The target is SpoIIID, a small bacterial DNA-binding protein that regulates transcription during sporulation. The site is mostly helical and rich in lysine and arginine, and it combines a stretch from the first half of the chain with a helix near the C-terminus.

Target sequence: MHDYIKERTIKIGKYIVETRKTVRVIAKEFGVSKSTVHKDLTERLPNINPELANQVKQILDYHKSIRHLRGGEATRKKYKQSTKKEAVNK

The starting design is a helical minibinder of 67 residues: MSPEVARQAADFAATLDEDDRDDFLFFWGVFVELMGPDNITPKDAAEFIEEAREHLEQDAAEEELNE

Predicted starting complex, target first:
């Protein structure tokens, strides 16, 4: 019963470490929701294999940092009037 | 920040999965900092949210193409 979820969790965890694919891509390939993949990797995997969970966490954090860098830069570019105004006074 | 603007952001964030919600809240924080929380109108918030939604959708499409 829980053995299937445990096996899926380990399989997904090893796959992301090997491929470095995103949660969205992995969810599509495994036929589960993004939420399911996220729960497997962040909630279930640490209790099953802490070392693998740490490797996965680093990859997830890297993906997040790239998205935040891109989106933050785009936001700053669009609203740079406030930044330019602030920079003049600094 | 007006209650309406805060509600617009919260309502949109509630529609997103965990990853997209974290991303949106990060982008929202940058936007609020640059504009000043008291200078944001509901129209400003709606425009930002629309652009953020499009950006999140574009990132998802790019991930699928890189398969």
């Amino acid at each position: 019963m829980h053995d299937y979820i445990k096996e899926r969790t380990i399989k997904i965890g090893k796959y992301i470490v090997e491929t470095r694919k995103t949660v969205r891509v992995i969810a599509k390939e495994f036929g589960v929701s993004k939420s399911t993949v996220h729960k497997d990797l962040t909630e279930r995997l640490p209790n099953i294999n802490p070392e693998l969970a740490n490797q996965v966490k680093q990859i997830l954090d890297y993906h997040k940092s790239i998205r935040h860098l891109r989106g933050g830069e785009a936001t700053r570019k669009k609203y740079k009037q406030s930044t330019k105004k602030e920079a003049v006074n600094k | 920040m007006s209650p309406e603007v805060a509600r617009q952001a919260a309502d949109f964030a509630a529609t997103l999965d965990e990853d997209d919600r974290d991303d949106f809240l990060f982008f929202w924080g940058v936007f609020v900092e640059l504009m000043g929380p008291d200078n944001i109108t509901p129209k400003d918030a709606a425009e930002f949210i629309e652009e953020a939604r499009e950006h999140l959708e574009q990132d998802a499409a790019e991930e699928e193409l890189n398969e």

The binder faces the target mainly with its second and third helices. Each variant is built from, and compared with, the best design so far, which we'll call the working design. Every structure and outcome here is computed, and none comes from a binding measurement.

## Variant 1: F31L

With F31L, the predicted association with the target deteriorates. The binder's Phe31, on helix 2, rests against target Tyr79, whereas the leucine variant cannot be placed on the target with confidence. Leucine is still hydrophobic, so the loss probably reflects the size or flat face of the ring. Phe31 stays.

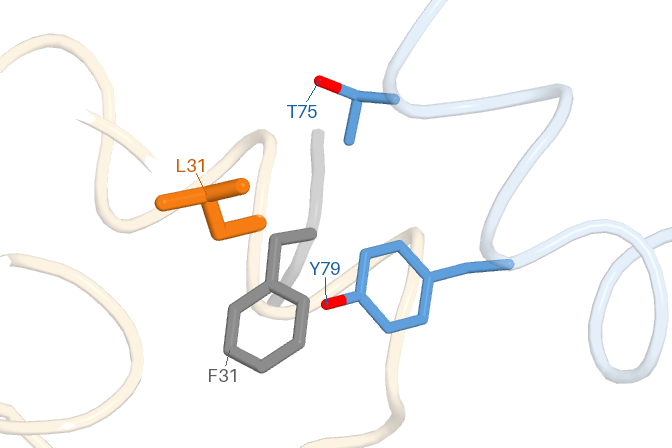
F31L laid onto the earlier design's pose near target Thr75 and Tyr79, with the old side chain gray, the new one orange and target residues blue. Dashes in these pictures mark polar contacts in a single prediction; the description keeps to bonds found in a majority of the models.

## Variant 2: V30T

For V30T, we'd expect weaker binding than the working design's. The binder's Val30, on helix 2, lies against target Thr75 and Arg76. Threonine has nearly the same shape but trades a methyl for a hydroxyl, which may be costly to bury. The variant gives no reliable complex in which to check this, and we keep valine.

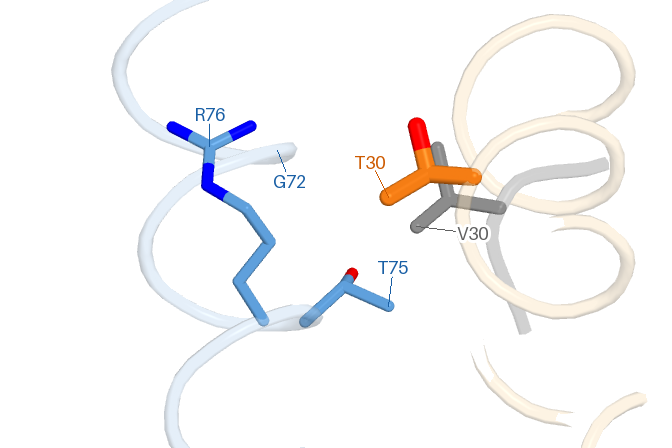
V30T beside target Gly72, Thr75 and Arg76.

## Variant 3: E18M

The E18M variant is predicted to be a weaker binder than the working design. The binder's Glu18, early in helix 2, only grazes target His38, and with methionine the binding geometry becomes uncertain. So slight a contact doesn't explain the loss. Glu18 is retained.

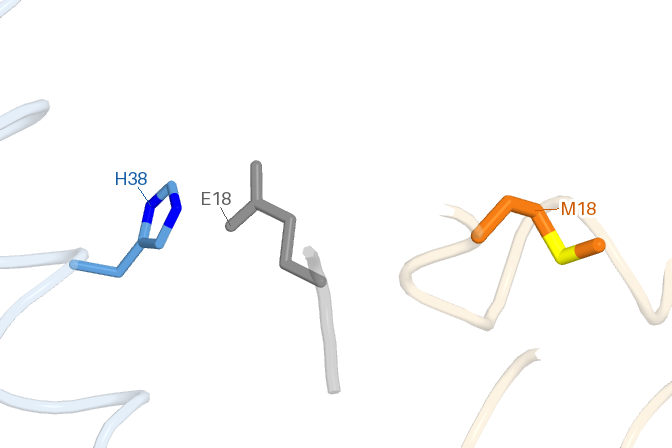
E18M laid onto the earlier design's pose, with target His38.

## Variant 4: D22Y

D22Y likely disfavors complex formation, according to the prediction. Asp22 on binder helix 2 forms a salt bridge with target Lys64, which a neutral tyrosine cannot replace. Either the lost charge or the added bulk could be responsible, since no trustworthy arrangement emerges to separate them. The mutation is dropped.

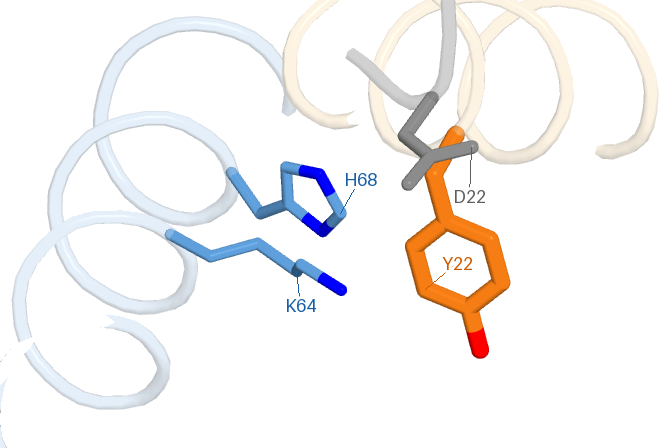
D22Y laid onto the earlier design's pose, with target Lys64 and His68.

## Variant 5: F26Y

Swap in F26Y and the binder ends up weaker in the prediction. The ring of Phe26, on binder helix 2, leans on target His68. Tyrosine adds only a hydroxyl, yet the complex is no longer well defined, suggesting that the ring tip lacks room or a polar partner. We stay with the starting design.

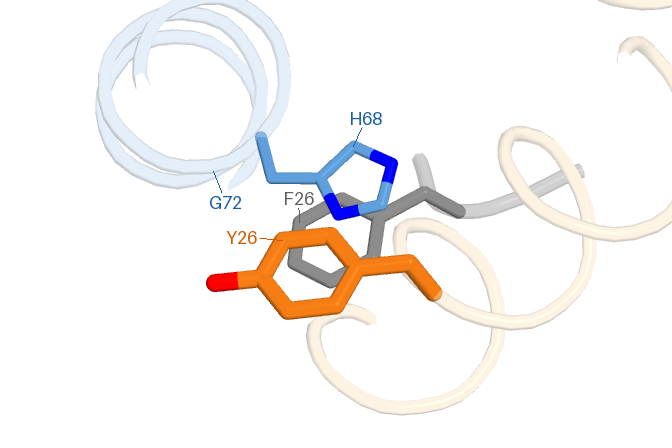
F26Y beside target His68 and Gly72.

## Variant 6: E64L

With E64L, the modelled association improves greatly. Glu64, near the end of binder helix 3, merely brushes target Lys28, while leucine settles against target Arg24 and Val25. Valine and the aliphatic stem of arginine offer a nonpolar surface, which plausibly suits leucine despite the positive charges nearby.

Elsewhere, binder Phe48 picks up packing with target Thr75, and binder Glu63 with target Arg24, while binder Phe27 loses touch with target Arg67 and His68. The E64L variant becomes the working design.

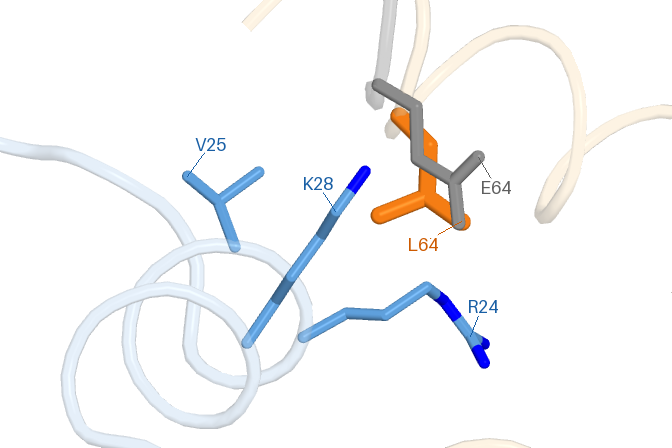
E64L with target Arg24, Val25 and Lys28.

## Variant 7: F48I

We'd expect F48I to bind far more weakly than the working design. Phe48 on binder helix 3 spans target Thr75 and Tyr79, but isoleucine makes no lasting contact, presumably because it is too short. Binder Asp23 also loses its packing against target His68. The binder's Phe27 and Phe31 now meet target Thr75, and its Asp20 pairs with target Lys34, apparently without making up the difference. Phe48 stays.

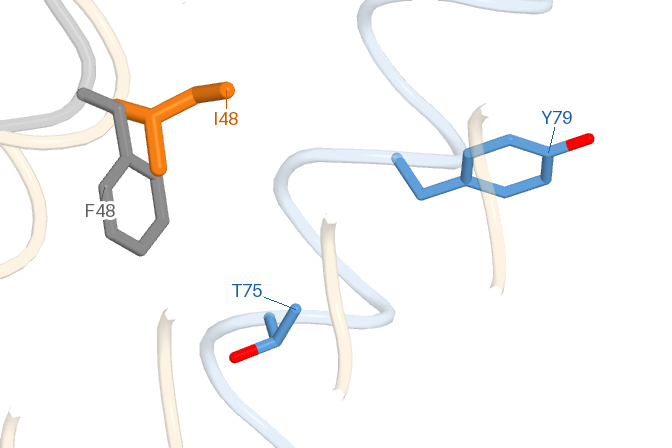
F48I with target Thr75 and Tyr79.

## Variant 8: A60L

Built from the working design, A60L is by far the weaker predicted binder. Ala60 on binder helix 3 sits against target Arg24, yet the larger leucine holds no consistent contact. Packing also disappears between binder Leu64, Phe48 and Asp23 and target Arg24, Thr75 and His68, respectively, although binder Phe27 regains target His68. Such scattered changes suggest that bulk here shifts the whole binder. We keep alanine.

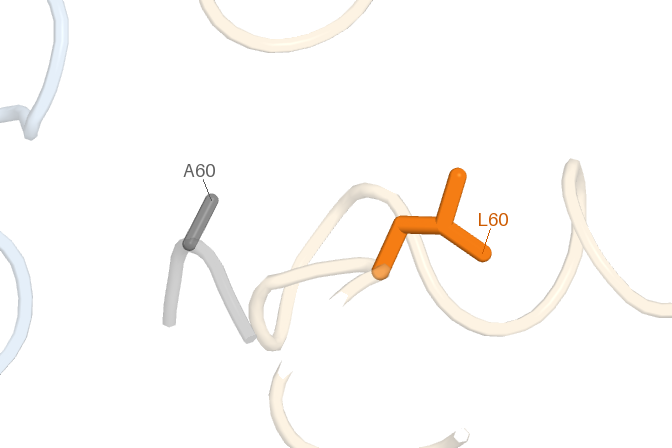
A60L with the old binder laid onto the new pose, and no target residue close enough to be drawn.

## Variant 9: V30Y

V30Y is predicted to disfavor complex formation strongly. In the working design, binder Val30 touches target Thr75; with tyrosine, there is no dependable placement. The ring may simply be too large. Taken with V30T, this points to a position that wants something both compact and nonpolar, and valine remains.

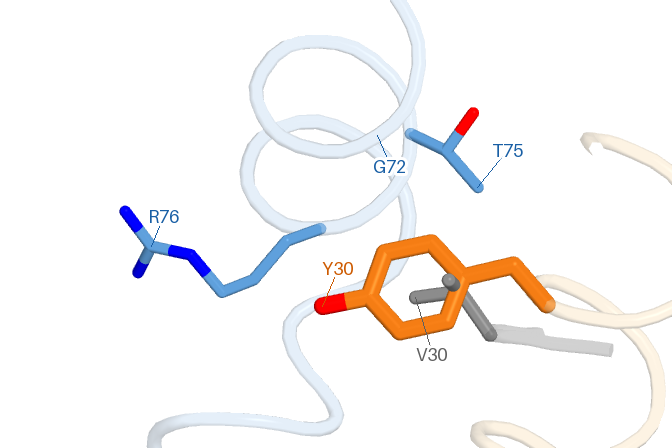
V30Y beside target Gly72, Thr75 and Arg76.

## Variant 10: F26Y

Put F26Y into the design that now carries Leu64, and computed binding ends up much weaker. Once more, the contact of binder Phe26 with target His68 gives way to an ill-defined complex. The gain on helix 3 evidently doesn't make the hydroxyl tolerable, so the mutation is set aside.

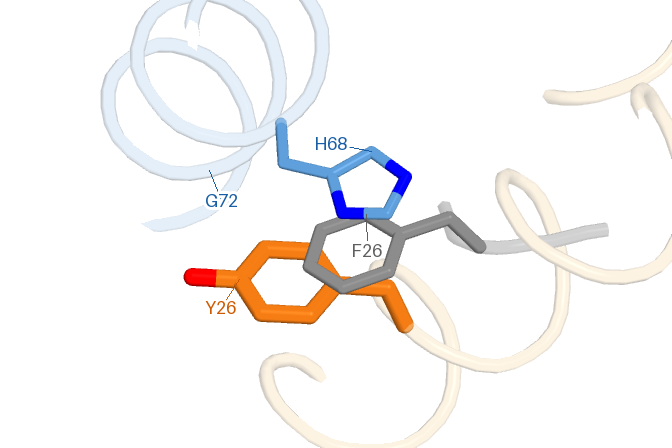
F26Y in the Leu64 binder, with target His68 and Gly72.

## Variant 11: F26V

With F26V, the predicted association deteriorates sharply. Valine probably cannot cover target His68 as the binder's phenylalanine does, though the variant's position is too uncertain to show it. A smaller side chain and a slightly larger, more polar one both fare badly, which implies a close fit. Phe26 is kept.

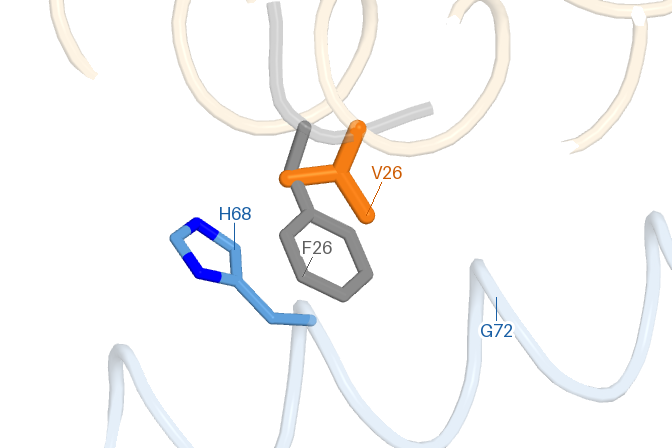
F26V beside target His68 and Gly72.

## Variant 12: E51F

For E51F, we'd expect much stronger binding than the working design's. Glu51 on binder helix 3 lies against target Lys78. Phenylalanine keeps that contact and extends across target Ala74 and Thr75, whose methyl groups, together with the lysine stem, likely make a good bed for a ring.

Farther along the helix, binder His55 comes against target Gly71, and binder Asp59 forms a salt bridge with target Arg70. E51F joins E64L in the working design.

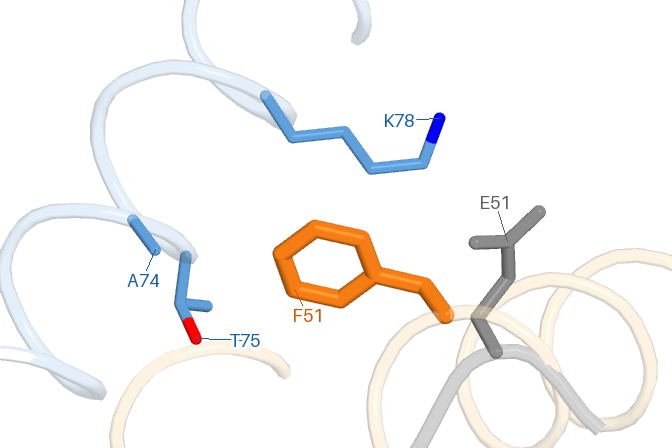
E51F with target Ala74, Thr75 and Lys78.

## Variant 13: E63R

Set against the working design, E63R is the weaker binder in the prediction. Glu63 on binder helix 3 nestles against target Thr22 and Arg24, hydrogen-bonding to the first and forming a salt bridge with the second. Arginine gives all this up and lies against target Arg70, putting like charges together. Both changes probably cost something, and Glu63 stays.

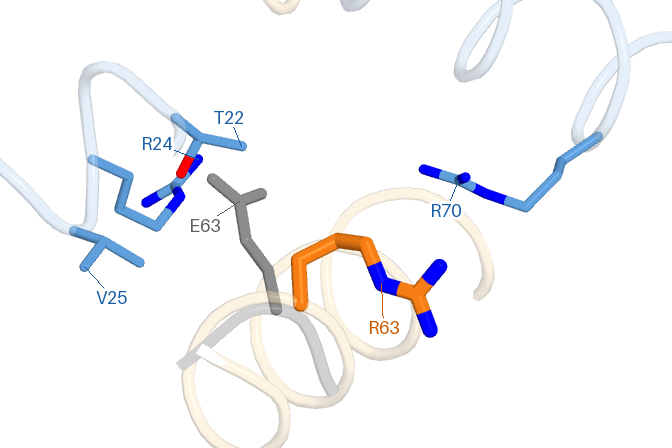
E63R with target Thr22, Arg24, Val25 and Arg70.

## Variant 14: F51D

F51D is expected to disfavor complex formation. The binder's new aspartate does find partners, in a salt bridge with target Lys78 and a hydrogen bond to target Tyr79. But the ring's contacts with target Ala74 and Thr75 are gone, and binder His55 leaves target Gly71. As the comparison with glutamate also suggests, covering this patch seems worth more than pairing its charge. We keep Phe51.

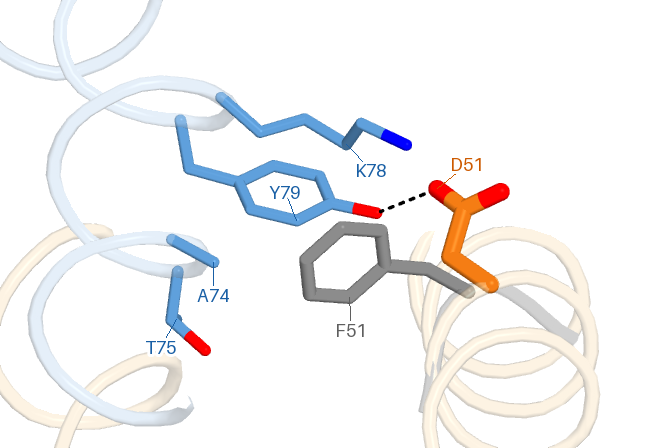
F51D with target Ala74, Thr75, Lys78 and Tyr79.

## Variant 15: D44E

Swap in D44E and predicted binding is about the same as the working design's. At this position on binder helix 3, neither aspartate nor glutamate engages the target persistently, so an extra methylene presumably has little to act on. Asp44 remains.

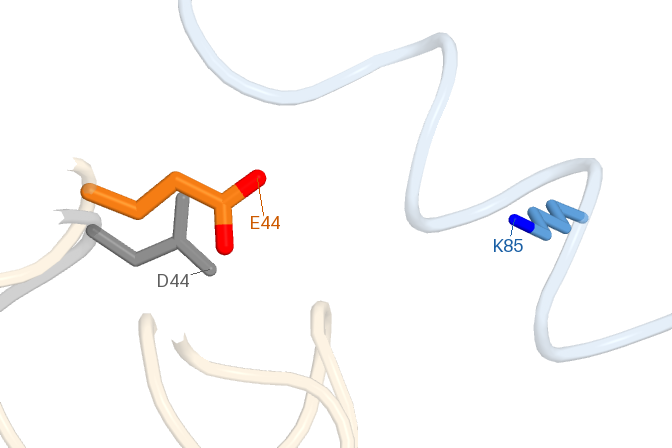
D44E with target Lys85.

## Variant 16: D19E

With D19E, the computed association improves. Asp19 on binder helix 2 touches and hydrogen-bonds to target His38 and forms a salt bridge with target Arg67. Glutamate loses the hydrogen bond but lies against both residues, keeps the bridge and adds one to target Lys34. Its extra reach probably lets it serve both basic side chains.

Meanwhile, binder Glu18 moves against target His38, close to the like charge of target Glu43, and binder Asp22 loses its bridge to target Lys64. D19E is carried forward.

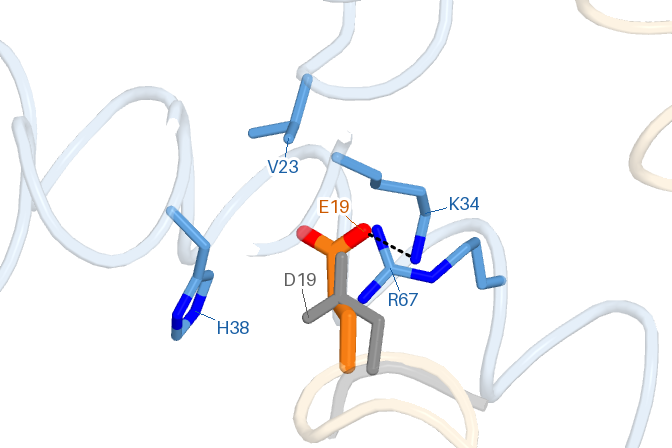
D19E with target Val23, Lys34, His38 and Arg67.

## Variant 17: D59Q

The D59Q variant is predicted to be neither clearly stronger nor weaker than the working design. On binder helix 3, Asp59's salt bridge with target Arg70 is exchanged for glutamine packing against target Arg67. Binder Glu19 also trades its packing with target Arg67 for target Val23. These changes may roughly cancel, and Asp59 stays.

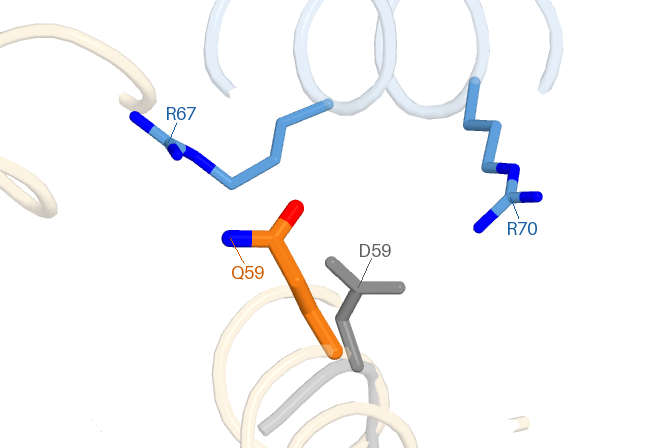
D59Q with target Arg67 and Arg70.

## Variant 18: D23Q

D23Q likely disfavors formation of the modelled complex. Asp23 on binder helix 2 sits against target Arg67 and His68, with a salt bridge to the arginine and a hydrogen bond to the histidine. Glutamine retains only the packing against the arginine.

Binder Asp22 now touches target Lys64 and hydrogen-bonds to target His68, and binder Glu19 shifts its packing from target Arg67 to Val23. None of this appears to replace a well-placed carboxylate, so Asp23 is kept.

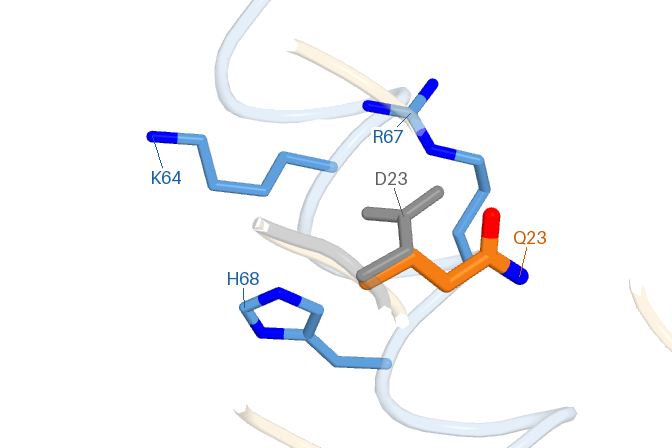
D23Q with target Lys64, Arg67 and His68.

## What this target wants

The best design overall carries D19E, E51F and E64L. It is predicted to bind far better than the start, and its interface is modelled with confidence.

Final sequence: MSPEVARQAADFAATLDEEDRDDFLFFWGVFVELMGPDNITPKDAAEFIEFAREHLEQDAAEELLNE

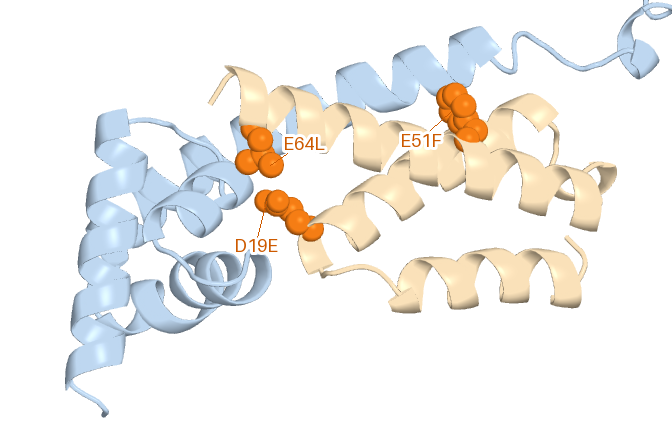
The whole final complex, with the target pale blue, the binder pale orange and the side chains that differ from the start as orange spheres.

The predictions favor a binder that covers the target's helix from His68 to Tyr79 with fitted nonpolar side chains. Phenylalanine is preferred over the alternatives tried at binder positions 26, 31, 48 and 51, and a compact valine at 30. At the patch around target Arg24 and Val25, they favor leucine at binder position 64 and a small alanine at 60. Both large predicted gains replace a glutamate with a hydrophobic residue, so a nearby lysine doesn't by itself call for an acid.

Acids are favored where their geometry suits the partner: binder Glu19 with target Lys34 and Arg67, binder Asp23 with target Arg67 and His68, and binder Glu63 with target Thr22 and Arg24. Binder positions 44 and 59 tolerate the modest changes tried, while Glu18 and Asp22 do better than their replacements for less clear reasons. On the binder, the predictions argue against bulk at 30 or 60, a hydroxyl at 26 or 30, loss of the rings at 26, 31, 48 or 51, a neutral amide at 23 and a positive charge at 63.